# A nanobody against a Brevibacterium head-to-tail stopper

## The starting design and its pose

The target is a head-to-tail stopper protein from Brevibacterium, or possibly one domain of it, and the binder is a nanobody (VHH) of 115 residues.

Target sequence: MADELELFWVHKTTVRTYEGSGPFGETYAAPVDVPCFIDSTRKLVRDQTGREVVAEATIQGPVTHAAKFTPESLATINGAERTVLTVATHYSGSLGLPDHFEVTTT

Starting nanobody: QVQLQESGGGLVQAGGSLRLSCAASGSISGISVRTWYRQAPGKQREWVATMNFTGQTRYASSVEGRFTLSRDNAKNTVYLQMNSLKPEDTAVYYCNLMTLYSSYWGQGTQVTVSS

The predicted pose of the binder on its target:
């Protein structure tokens, strides 16, 4: 099981977790590389304020990294930083499927 | 829905070869992996080999060097080439397709390796 689950995460993103605003602007944690799968299919999502916005990409990866992707965090896709819009976690329980996060970005 | 059909099992003498096929029908979107498992009578099901949608592969140590995965994307089929077969390879071989949200199984195909 564990060996086959490693083959899901064929991509990599670098995430800088949002830490808030300060007197010098937005503050982010140090960048961390996260194994993932990146899908550039556009979809409509609701952001943290409840507005409908178009997500340009979805990032899925091991659930252990989910906490790094708070809304407003920056995730790198193809060398460009993108803003995290939504984050969800999926736990399969007894089904034995990969527990994973799902993040949408600009 | 995805449906899987294994084929290619049979009786072979030790040292021989077989090629198993796992054909998938139906819609598969997103990331998936195709995995072979095997189960000998009275034993727990054992992972054998996995191929992901990009063609990357992993093998159990007991079969590495002897078994090789390949695929034909036009037929949506993954193959397991089994060489240098040993009696301990005797089992029912099952194909699985796993997405992040679903798992699908074939019916299995019997492989019997005589000494």
């Amino acid at each position: 099981m564990a060996d086959e689950l490693e083959l899901f995460w064929v991509h990599k993103t670098t995430v800088r977790t949002y830490e808030g605003s300060g007197p010098f602007g937005e503050t982010y944690a140090a960048p961390v590389d996260v194994p993932c799968f990146i899908d550039s299919t556009r979809k409509l999502v609701r952001d943290q304020t409840g507005r409908e916005v178009v997500a340009e990409a979805t990032i899925q990866g091991p659930v252990t990294h989910a906490a790094k992707f708070t809304p407003e965090s920056l995730a790198t896709i193809n060398g460009a930083e993108r803003t995290v819009l939504t984050v969800a976690t999926h736990y399969s329980g007894s089904l034995g499927l990969p527990d994973h996060f799902e993040v949408t970005t600009t | 829905q995805v449906q899987l059909q294994e084929s290619g099992g049979g009786l072979v003498q030790a040292g021989g070869s077989l090629r198993l096929s796992c054909a998938a029908s139906g819609s598969i979107s997103g990331i998936s992996v195709r995995t072979w498992y095997r189960q000998a009578p009275g034993k727990q099901r054992e992972w054998v080999a996995t191929m992901n949608f990009t063609g990357q592969t992993r093998y159990a140590s007991s079969v590495e060097g002897r078994f090789t995965l390949s695929r034909d994307n036009a037929k949506n089929t993954v193959y397991l080439q089994m060489n240098s077969l040993k009696p301990e390879d005797t089992a029912v071989y099952y194909c699985n397709l796993m997405t992040l949200y679903s798992s699908y199984w074939g019916q299995g195909t019997q492989v019997t390796v005589s000494s």

Residues are numbered sequentially along each chain, without an antibody numbering scheme. All structures and outcomes here are computational predictions, and none has been measured experimentally.

The nanobody sits against the target's N-terminal helix and the nearby strands and loops. In CDR1, Ile31 packs on target Phe8 and Phe37, and Val33 on target Leu7 and Phe8. CDR2 gathers around target Leu7, with Phe53 reaching target Val10 and Phe37, and Arg58 forming a salt bridge to target Glu6. CDR3 spans the surface from target Phe8 to Gln60, His100 and Glu102. Framework residues Tyr37 and Trp47 meet target Glu4 and Asp3, respectively.

Each round mutates the working design, meaning the best one so far, and is compared with it.

## CDR3 and the flank of CDR2

Round 1 combines T99L, L100I and Y101F, and scores far below the starting design. The variant has no reliable pose. In the starting design, binder Thr99 only grazes the target, Leu100 nestles among target Phe8, Trp9, Gln60, Pro98 and His100, and Tyr101 hydrogen-bonds to target Gln60, His100 and Glu102. Phenylalanine lacks tyrosine's hydroxyl, which may matter, but the mutations cannot be judged separately.

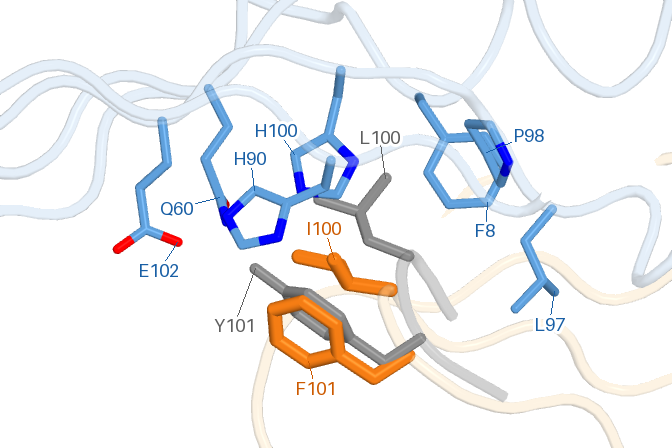
L100I and Y101F, with the variant laid onto the earlier pose near target Phe8, Gln60, His100 and Glu102, showing old side chains in gray, new ones in orange and target residues in blue. In every panel, a dashed line is a polar contact in that particular model; the description keeps to bonds found in a majority of the models.

Round 2 tries Q56E, which ranks about level with the working design. Binder Gln56 skims target Leu7 and Val10, whereas the glutamate packs on Leu7. Meanwhile binder Arg58 loses its salt bridge to target Glu6, so gain and loss may cancel. Gln56 stays.

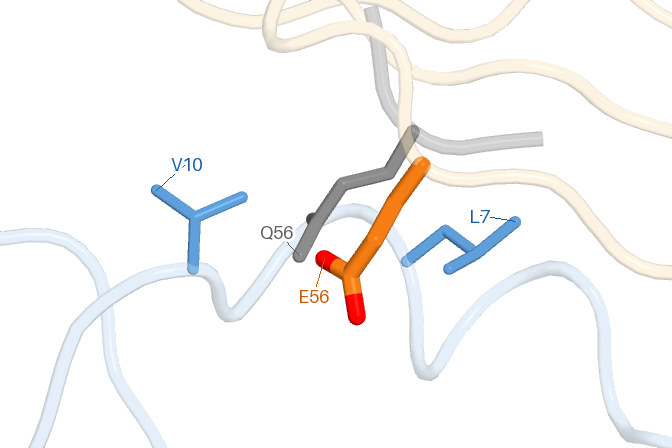
Q56E beside target Leu7 and Val10.

In round 3, T50Y, L100Y and Y101T together are far inferior by the score, and no dependable pose emerges. Binder Thr50 normally fits against target Glu4 and Leu7. Large rings there and at position 100 could crowd the interface, while a threonine at 101 is probably too short to reach the tyrosine's partners. Any of these could contribute.

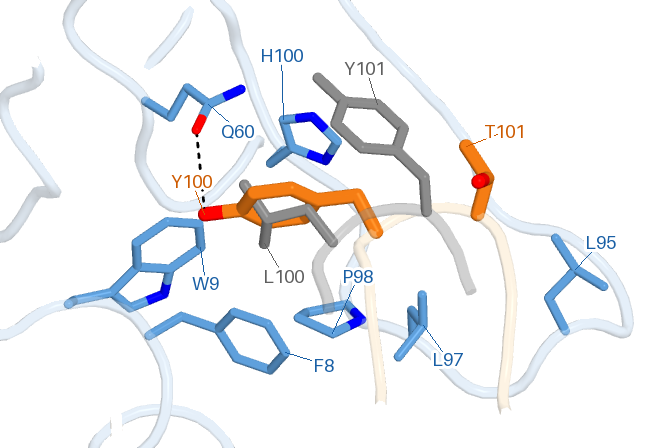
L100Y and Y101T with target Phe8, Trp9, Gln60, Pro98 and His100.

With T99S in round 4, the modelled interaction is essentially unchanged. Both threonine and serine make only glancing contact with target Phe8, Leu97 and Pro98, so the deleted methyl group appears to do little. Thr99 is retained.

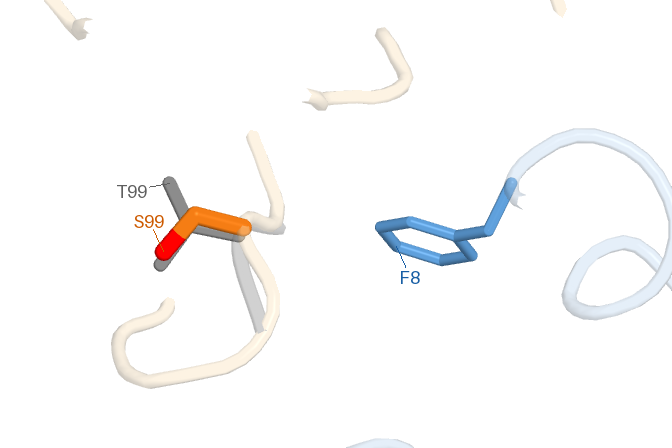
T99S near target Phe8.

Round 5 introduces T57M and scores about the same as the working design. Binder Thr57 brushes target Leu7, and methionine finds no lasting contact. Extra hydrophobic surface presumably offers little without a partner to bury it against. The starting sequence remains the working design.

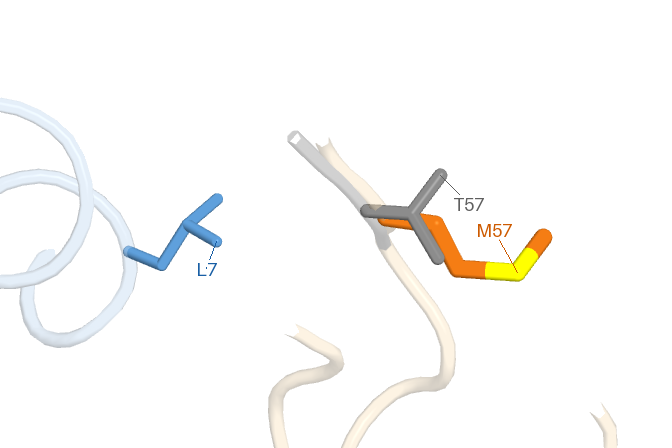
T57M near target Leu7.

## Around target Phe8

Round 6 makes I31N, which is expected to enhance affinity. Like the isoleucine, binder Asn31 packs on target Phe8 and Phe37, but it also hydrogen-bonds to the backbone of Phe8. Even beside aromatic side chains, a backbone offers polar groups that an amide can engage and a hydrocarbon cannot. This likely explains the gain, and Asn31 enters the working design.

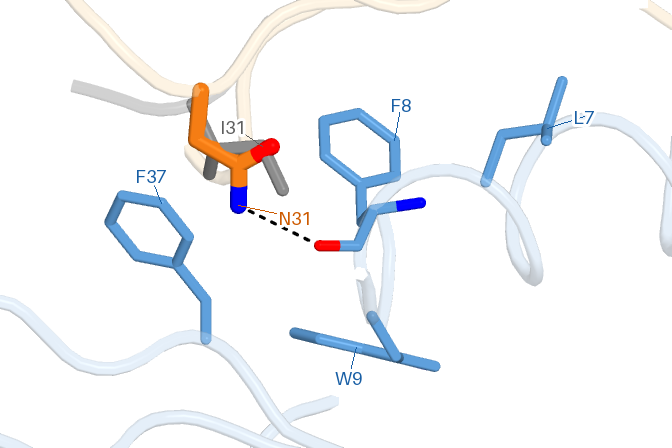
I31N among target Leu7, Phe8, Trp9 and Phe37.

Round 7 tests L100I alone, and the modelled interaction gets weaker. Isoleucine keeps the contacts with target Phe8, Trp9, Gln60 and His100 but loses Pro98. Next door, binder Tyr101 loses both its hydrogen bond and its packing with target His100. Branching closer to the backbone seems to fit this site less well and to disturb the neighbor. Leu100 stays.

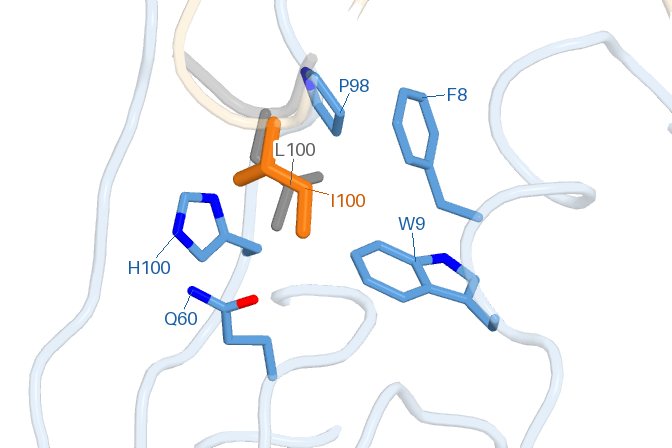
L100I among target Phe8, Trp9, Gln60, Pro98 and His100.

In round 8, N31L ranks lower than the working design. Leucine still packs on target Phe8 and Phe37, but the hydrogen bond to the Phe8 backbone disappears. Because leucine resembles asparagine in shape, the comparison suggests that the amide is what helps. Asn31 is kept.

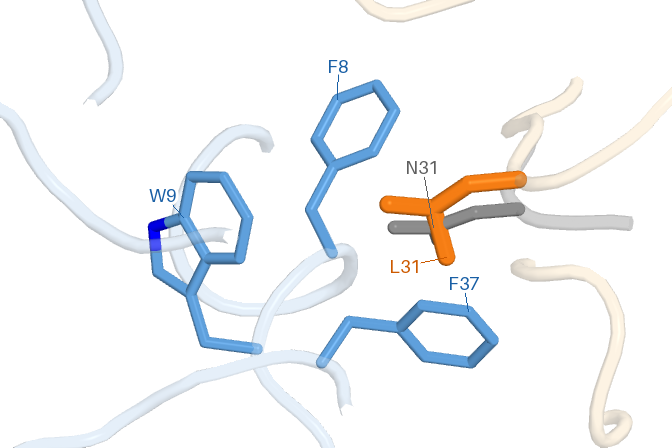
N31L beside target Phe8, Trp9 and Phe37.

## Across the helix and the strands

Round 9 brings together T50V, N52Q and Y101F, and is expected to reduce affinity sharply. Binder Val50 gives up threonine's packing on target Glu4 and hardly reaches Leu7. Gln52 preserves the packing and backbone hydrogen bond that Asn52 makes with target Leu7. Phe101 packs on target His90 and His100, but the tyrosine's hydrogen bonds are gone, and binder Asn31 also lets go of target Phe8. The lost polar contacts are a plausible cause, though no single mutation can be blamed. None is adopted.

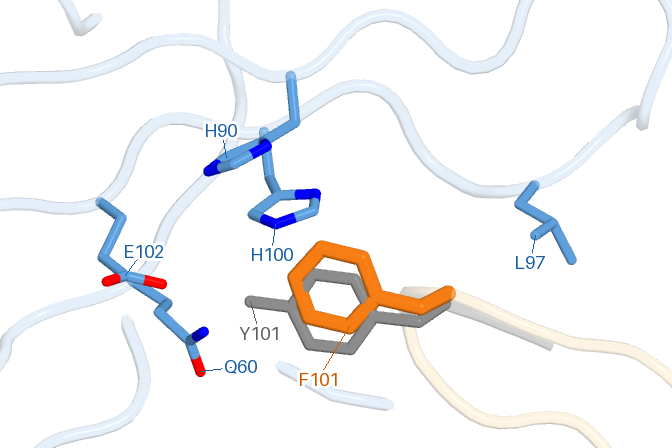
Y101F near target Gln60, His90, His100 and Glu102.

The variant in round 10 carries F53W, M98V and S103Y, and scores far below the working design. Binder Trp53 adds target Phe8 to the phenylalanine's contacts, and Tyr103 gains a hydrogen bond to target Glu4. The short Val98, however, loses methionine's packing on target Phe8, Leu97 and Pro98, and binder Asn31 loses its backbone hydrogen bond. The new peripheral contact apparently cannot offset these changes at the center, and the set is dropped.

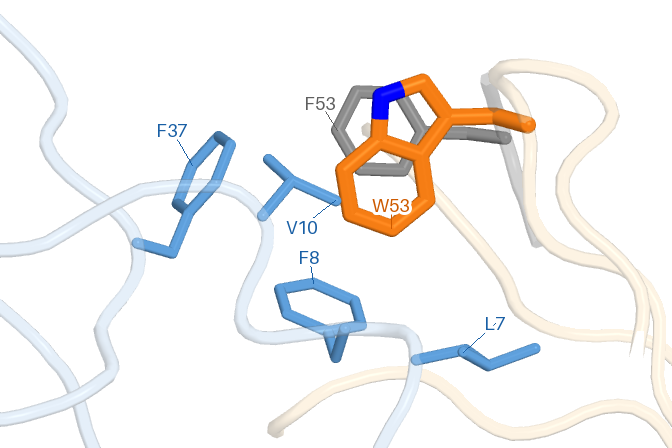
F53W near target Leu7, Phe8, Val10 and Phe37.

For round 11, the mutations are T35I, L100F and Y101H, and the modelled interaction becomes much weaker. Binder Ile35 packs on target Glu4, which threonine only grazed, and Phe100 adds target Phe37 to the leucine's partners. His101 falls back to faint contact with target Gln60, His100 and Glu102, without hydrogen bonds. Histidine is polar but shorter than tyrosine, so reach may matter, although the other mutations could share responsibility. The working design stands.

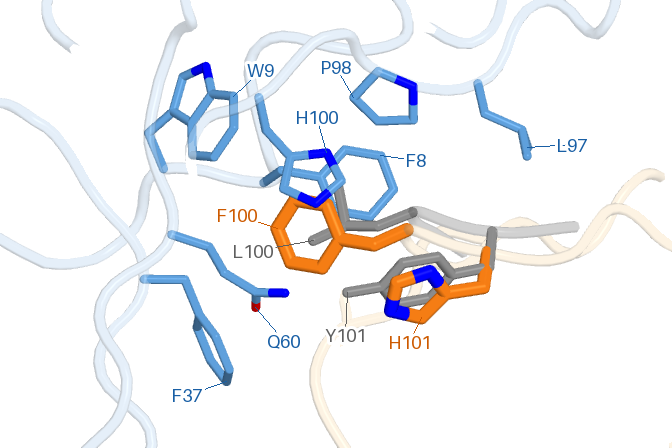
L100F and Y101H with target Phe8, Trp9, Phe37, Gln60 and His100.

## Target Leu7 and the edges of the site

Round 12 tries N52I, with no appreciable change in rank. Isoleucine packs on target Leu7 without the asparagine's backbone hydrogen bond. Binder Asn31 loses target Phe8 and Thr50 loses target Glu4, while Phe53 gains Phe8. Hydrophobic packing may compensate, but the contacts do not fully explain the tie. Asn52 stays.

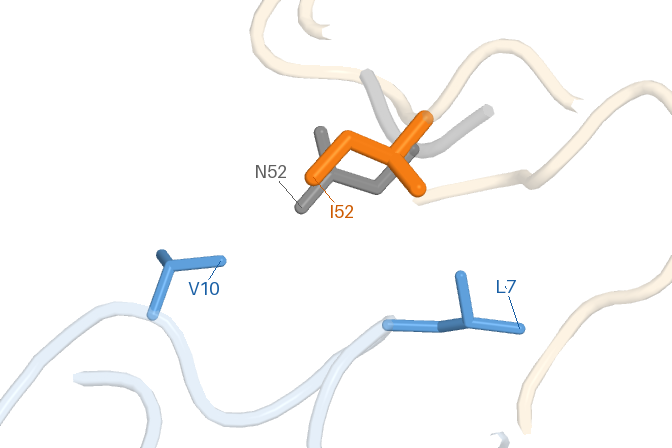
N52I beside target Leu7 and Val10.

S103K, in round 13, scores on a par with the working design. Where binder Ser103 just brushes target Leu97, lysine packs on it and hydrogen-bonds to the backbone of target Leu95. Ordering a flexible side chain at the rim may cost about as much as these contacts return. The mutation is not kept.

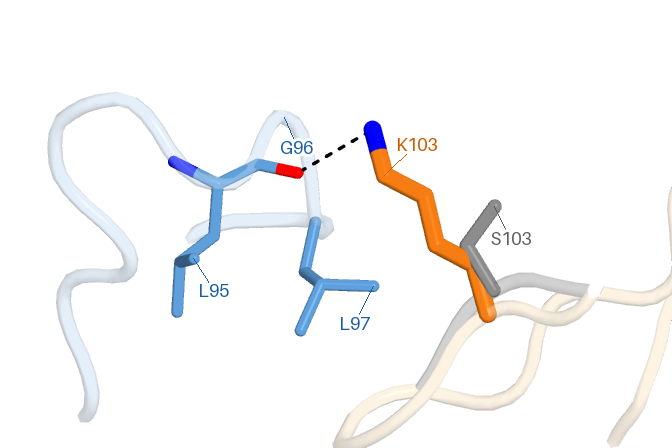
S103K beside target Leu95, Gly96 and Leu97.

Round 14 changes CDR1 with S29R, S32N and V33L, and the result is superior by the score. Binder position 29 has no persistent target contact before or after, and position 32 still only skims target Phe8. Leu33 keeps valine's packing on target Leu7 and Phe8 and extends it to Leu5. Fuller coverage of the helix's hydrophobic residues is the most visible explanation, but V33L is not tested alone. All three mutations are carried forward.

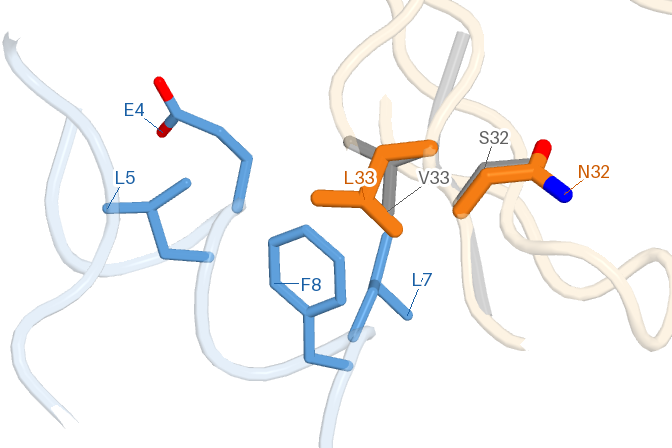
V33L and S32N against target Glu4, Leu5, Leu7 and Phe8.

Round 15 repeats Q56E on this new background, and predicted affinity holds about steady. This time glutamate, like glutamine, only lightly touches target Leu7 and Val10. The position seems indifferent to the added charge, and Gln56 remains.

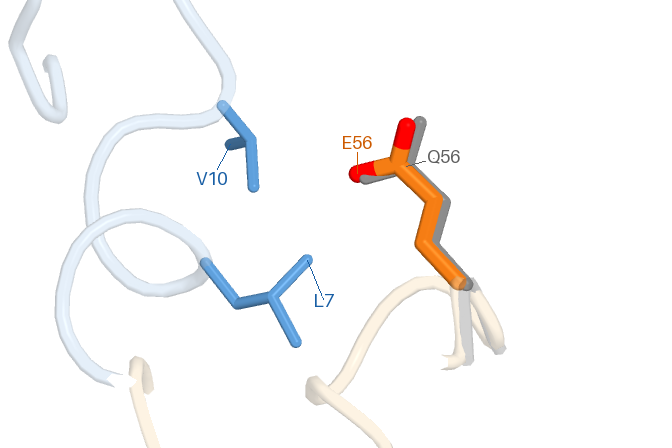
Q56E near target Leu7 and Val10.

## CDR1 and CDR2 along the helix

Round 16 combines N31Y, N52L and T99M, and ranks far lower than the working design. The variant cannot be placed with confidence. It removes the amides at binder positions that hydrogen-bond to the backbone of target Leu7 and Phe8, and it adds bulk at 31 and 99. Either lost bonding or crowding could be responsible, so the result settles nothing about an individual position. All three are discarded.

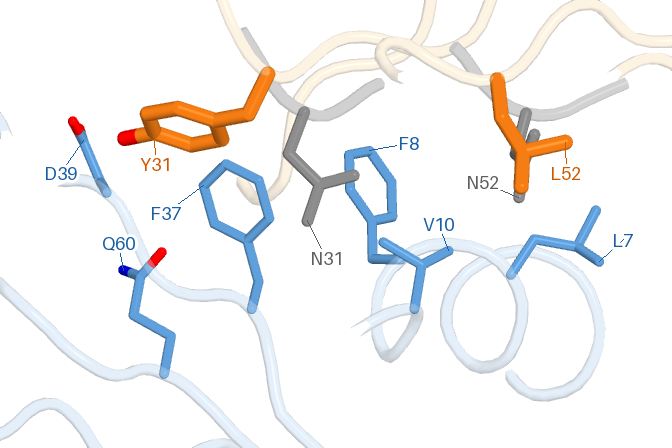
N31Y and N52L with target Leu7, Phe8, Val10 and Phe37.

In round 17, N52V is expected to reduce affinity. Valine packs on target Leu7 but cannot hydrogen-bond to its backbone. Binder Asn31 loses target Phe8 and Leu33 loses target Leu5, while the framework picks up contacts with target Met1 and Glu4, suggesting a shifted pose. Isoleucine also lacked the bond and was tolerated, so valine may simply offer too little packing in exchange, though the backgrounds differ. Asn52 is retained.

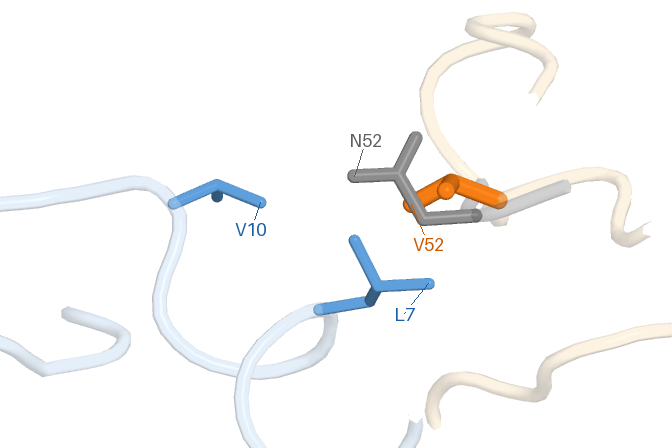
N52V beside target Leu7 and Val10.

Round 18 makes G30I, and the modelled interaction gets stronger. Binder Gly30 has no stable target contact, and isoleucine only grazes target Phe37, while binder Tyr101 stops packing on target His100. These contacts hardly explain the gain. Replacing a flexible glycine may help hold CDR1 in a suitable shape. Ile30 joins the working design.

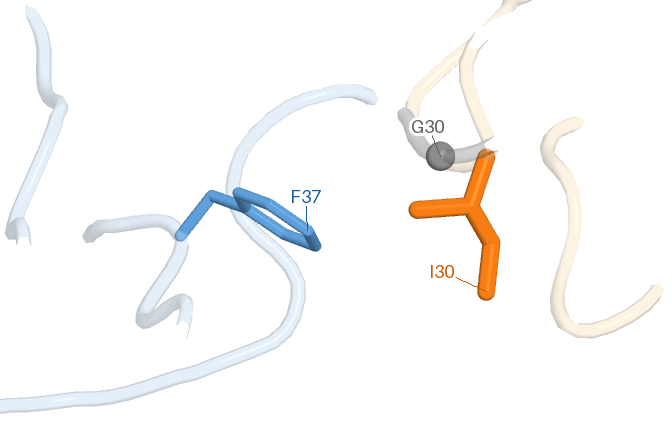
G30I near target Phe37.

Round 19 tests N52D, which scores far below the working design. Aspartate loses both the packing and the backbone hydrogen bond with target Leu7, keeping only faint contact with Leu7 and Val10. Binder Leu33 loses target Leu5 and Thr50 loses target Glu4, though Ile30 and Tyr101 gain some packing. Aspartate has nearly asparagine's shape, but it lacks the hydrogen-bond donor and puts a negative charge beside a hydrophobic residue on an acidic helix. That charge may be why it fares worse than the nonpolar single replacements. Asn52 stays.

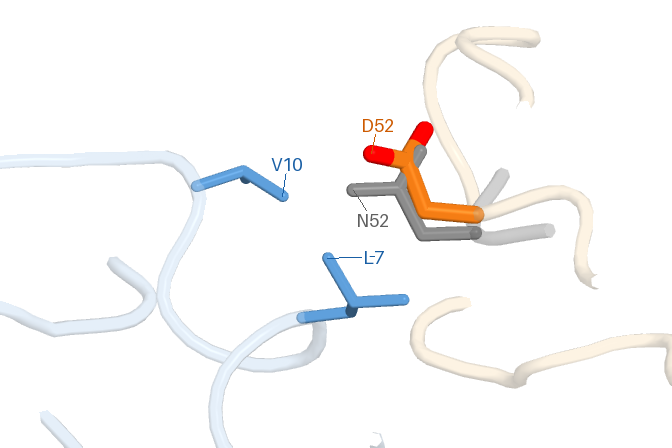
N52D beside target Leu7 and Val10.

## The resulting interface

The best design overall comes from round 18 and carries S29R, G30I, I31N, S32N and V33L, all in CDR1. It ranks far higher than the starting design, and its interface is predicted with confidence.

Final nanobody: QVQLQESGGGLVQAGGSLRLSCAASGSIRINNLRTWYRQAPGKQREWVATMNFTGQTRYASSVEGRFTLSRDNAKNTVYLQMNSLKPEDTAVYYCNLMTLYSSYWGQGTQVTVSS

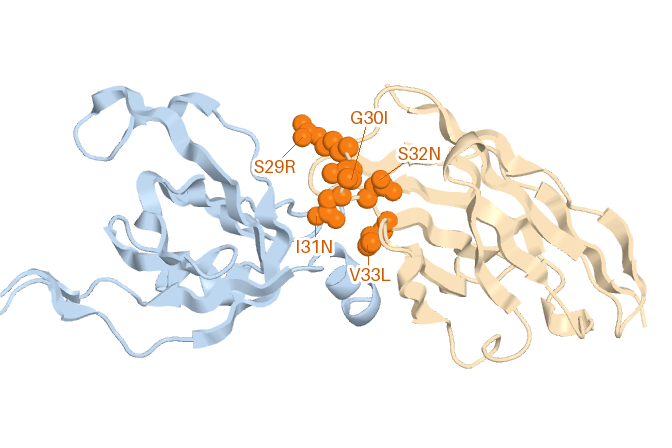
The whole final complex, with the target in pale blue, the binder in pale orange and the side chains that differ from the start as orange spheres.

## What this target wants from a binder

The predictions favor hydrophobic cover for target Leu5, Leu7 and Phe8, together with hydrogen bonds to the neighboring backbone. On the binder, Leu33 spans those side chains, while Asn31 and Asn52 engage the backbone of target Phe8 and Leu7, respectively. Ile30 is preferred to glycine, perhaps for loop shape.

In CDR3, the favored arrangement has a long hydrophobic Met98 against target Phe8 and Leu97, Leu100 fitted among target Phe8, Trp9 and Pro98, and Tyr101 hydrogen-bonding to target Gln60 and Glu102. In CDR2, the small Thr50 lies against the helix, the aromatic Phe53 covers target Val10 and Phe37, and the positive Arg58 pairs with target Glu6. Support for binder positions 50, 53, 98 and 101 comes from contacts and combined mutations only, and Arg58 is never varied.

The predictions argue against aspartate or valine at binder position 52, leucine or isoleucine at 31, and isoleucine at 100. Every combination that replaces Tyr101 also scores far lower. The single mutations tried at peripheral positions 56, 57, 99 and 103 make little difference, so the predictions favor a close fit around target Leu7 and Phe8 over extra contacts at the rim.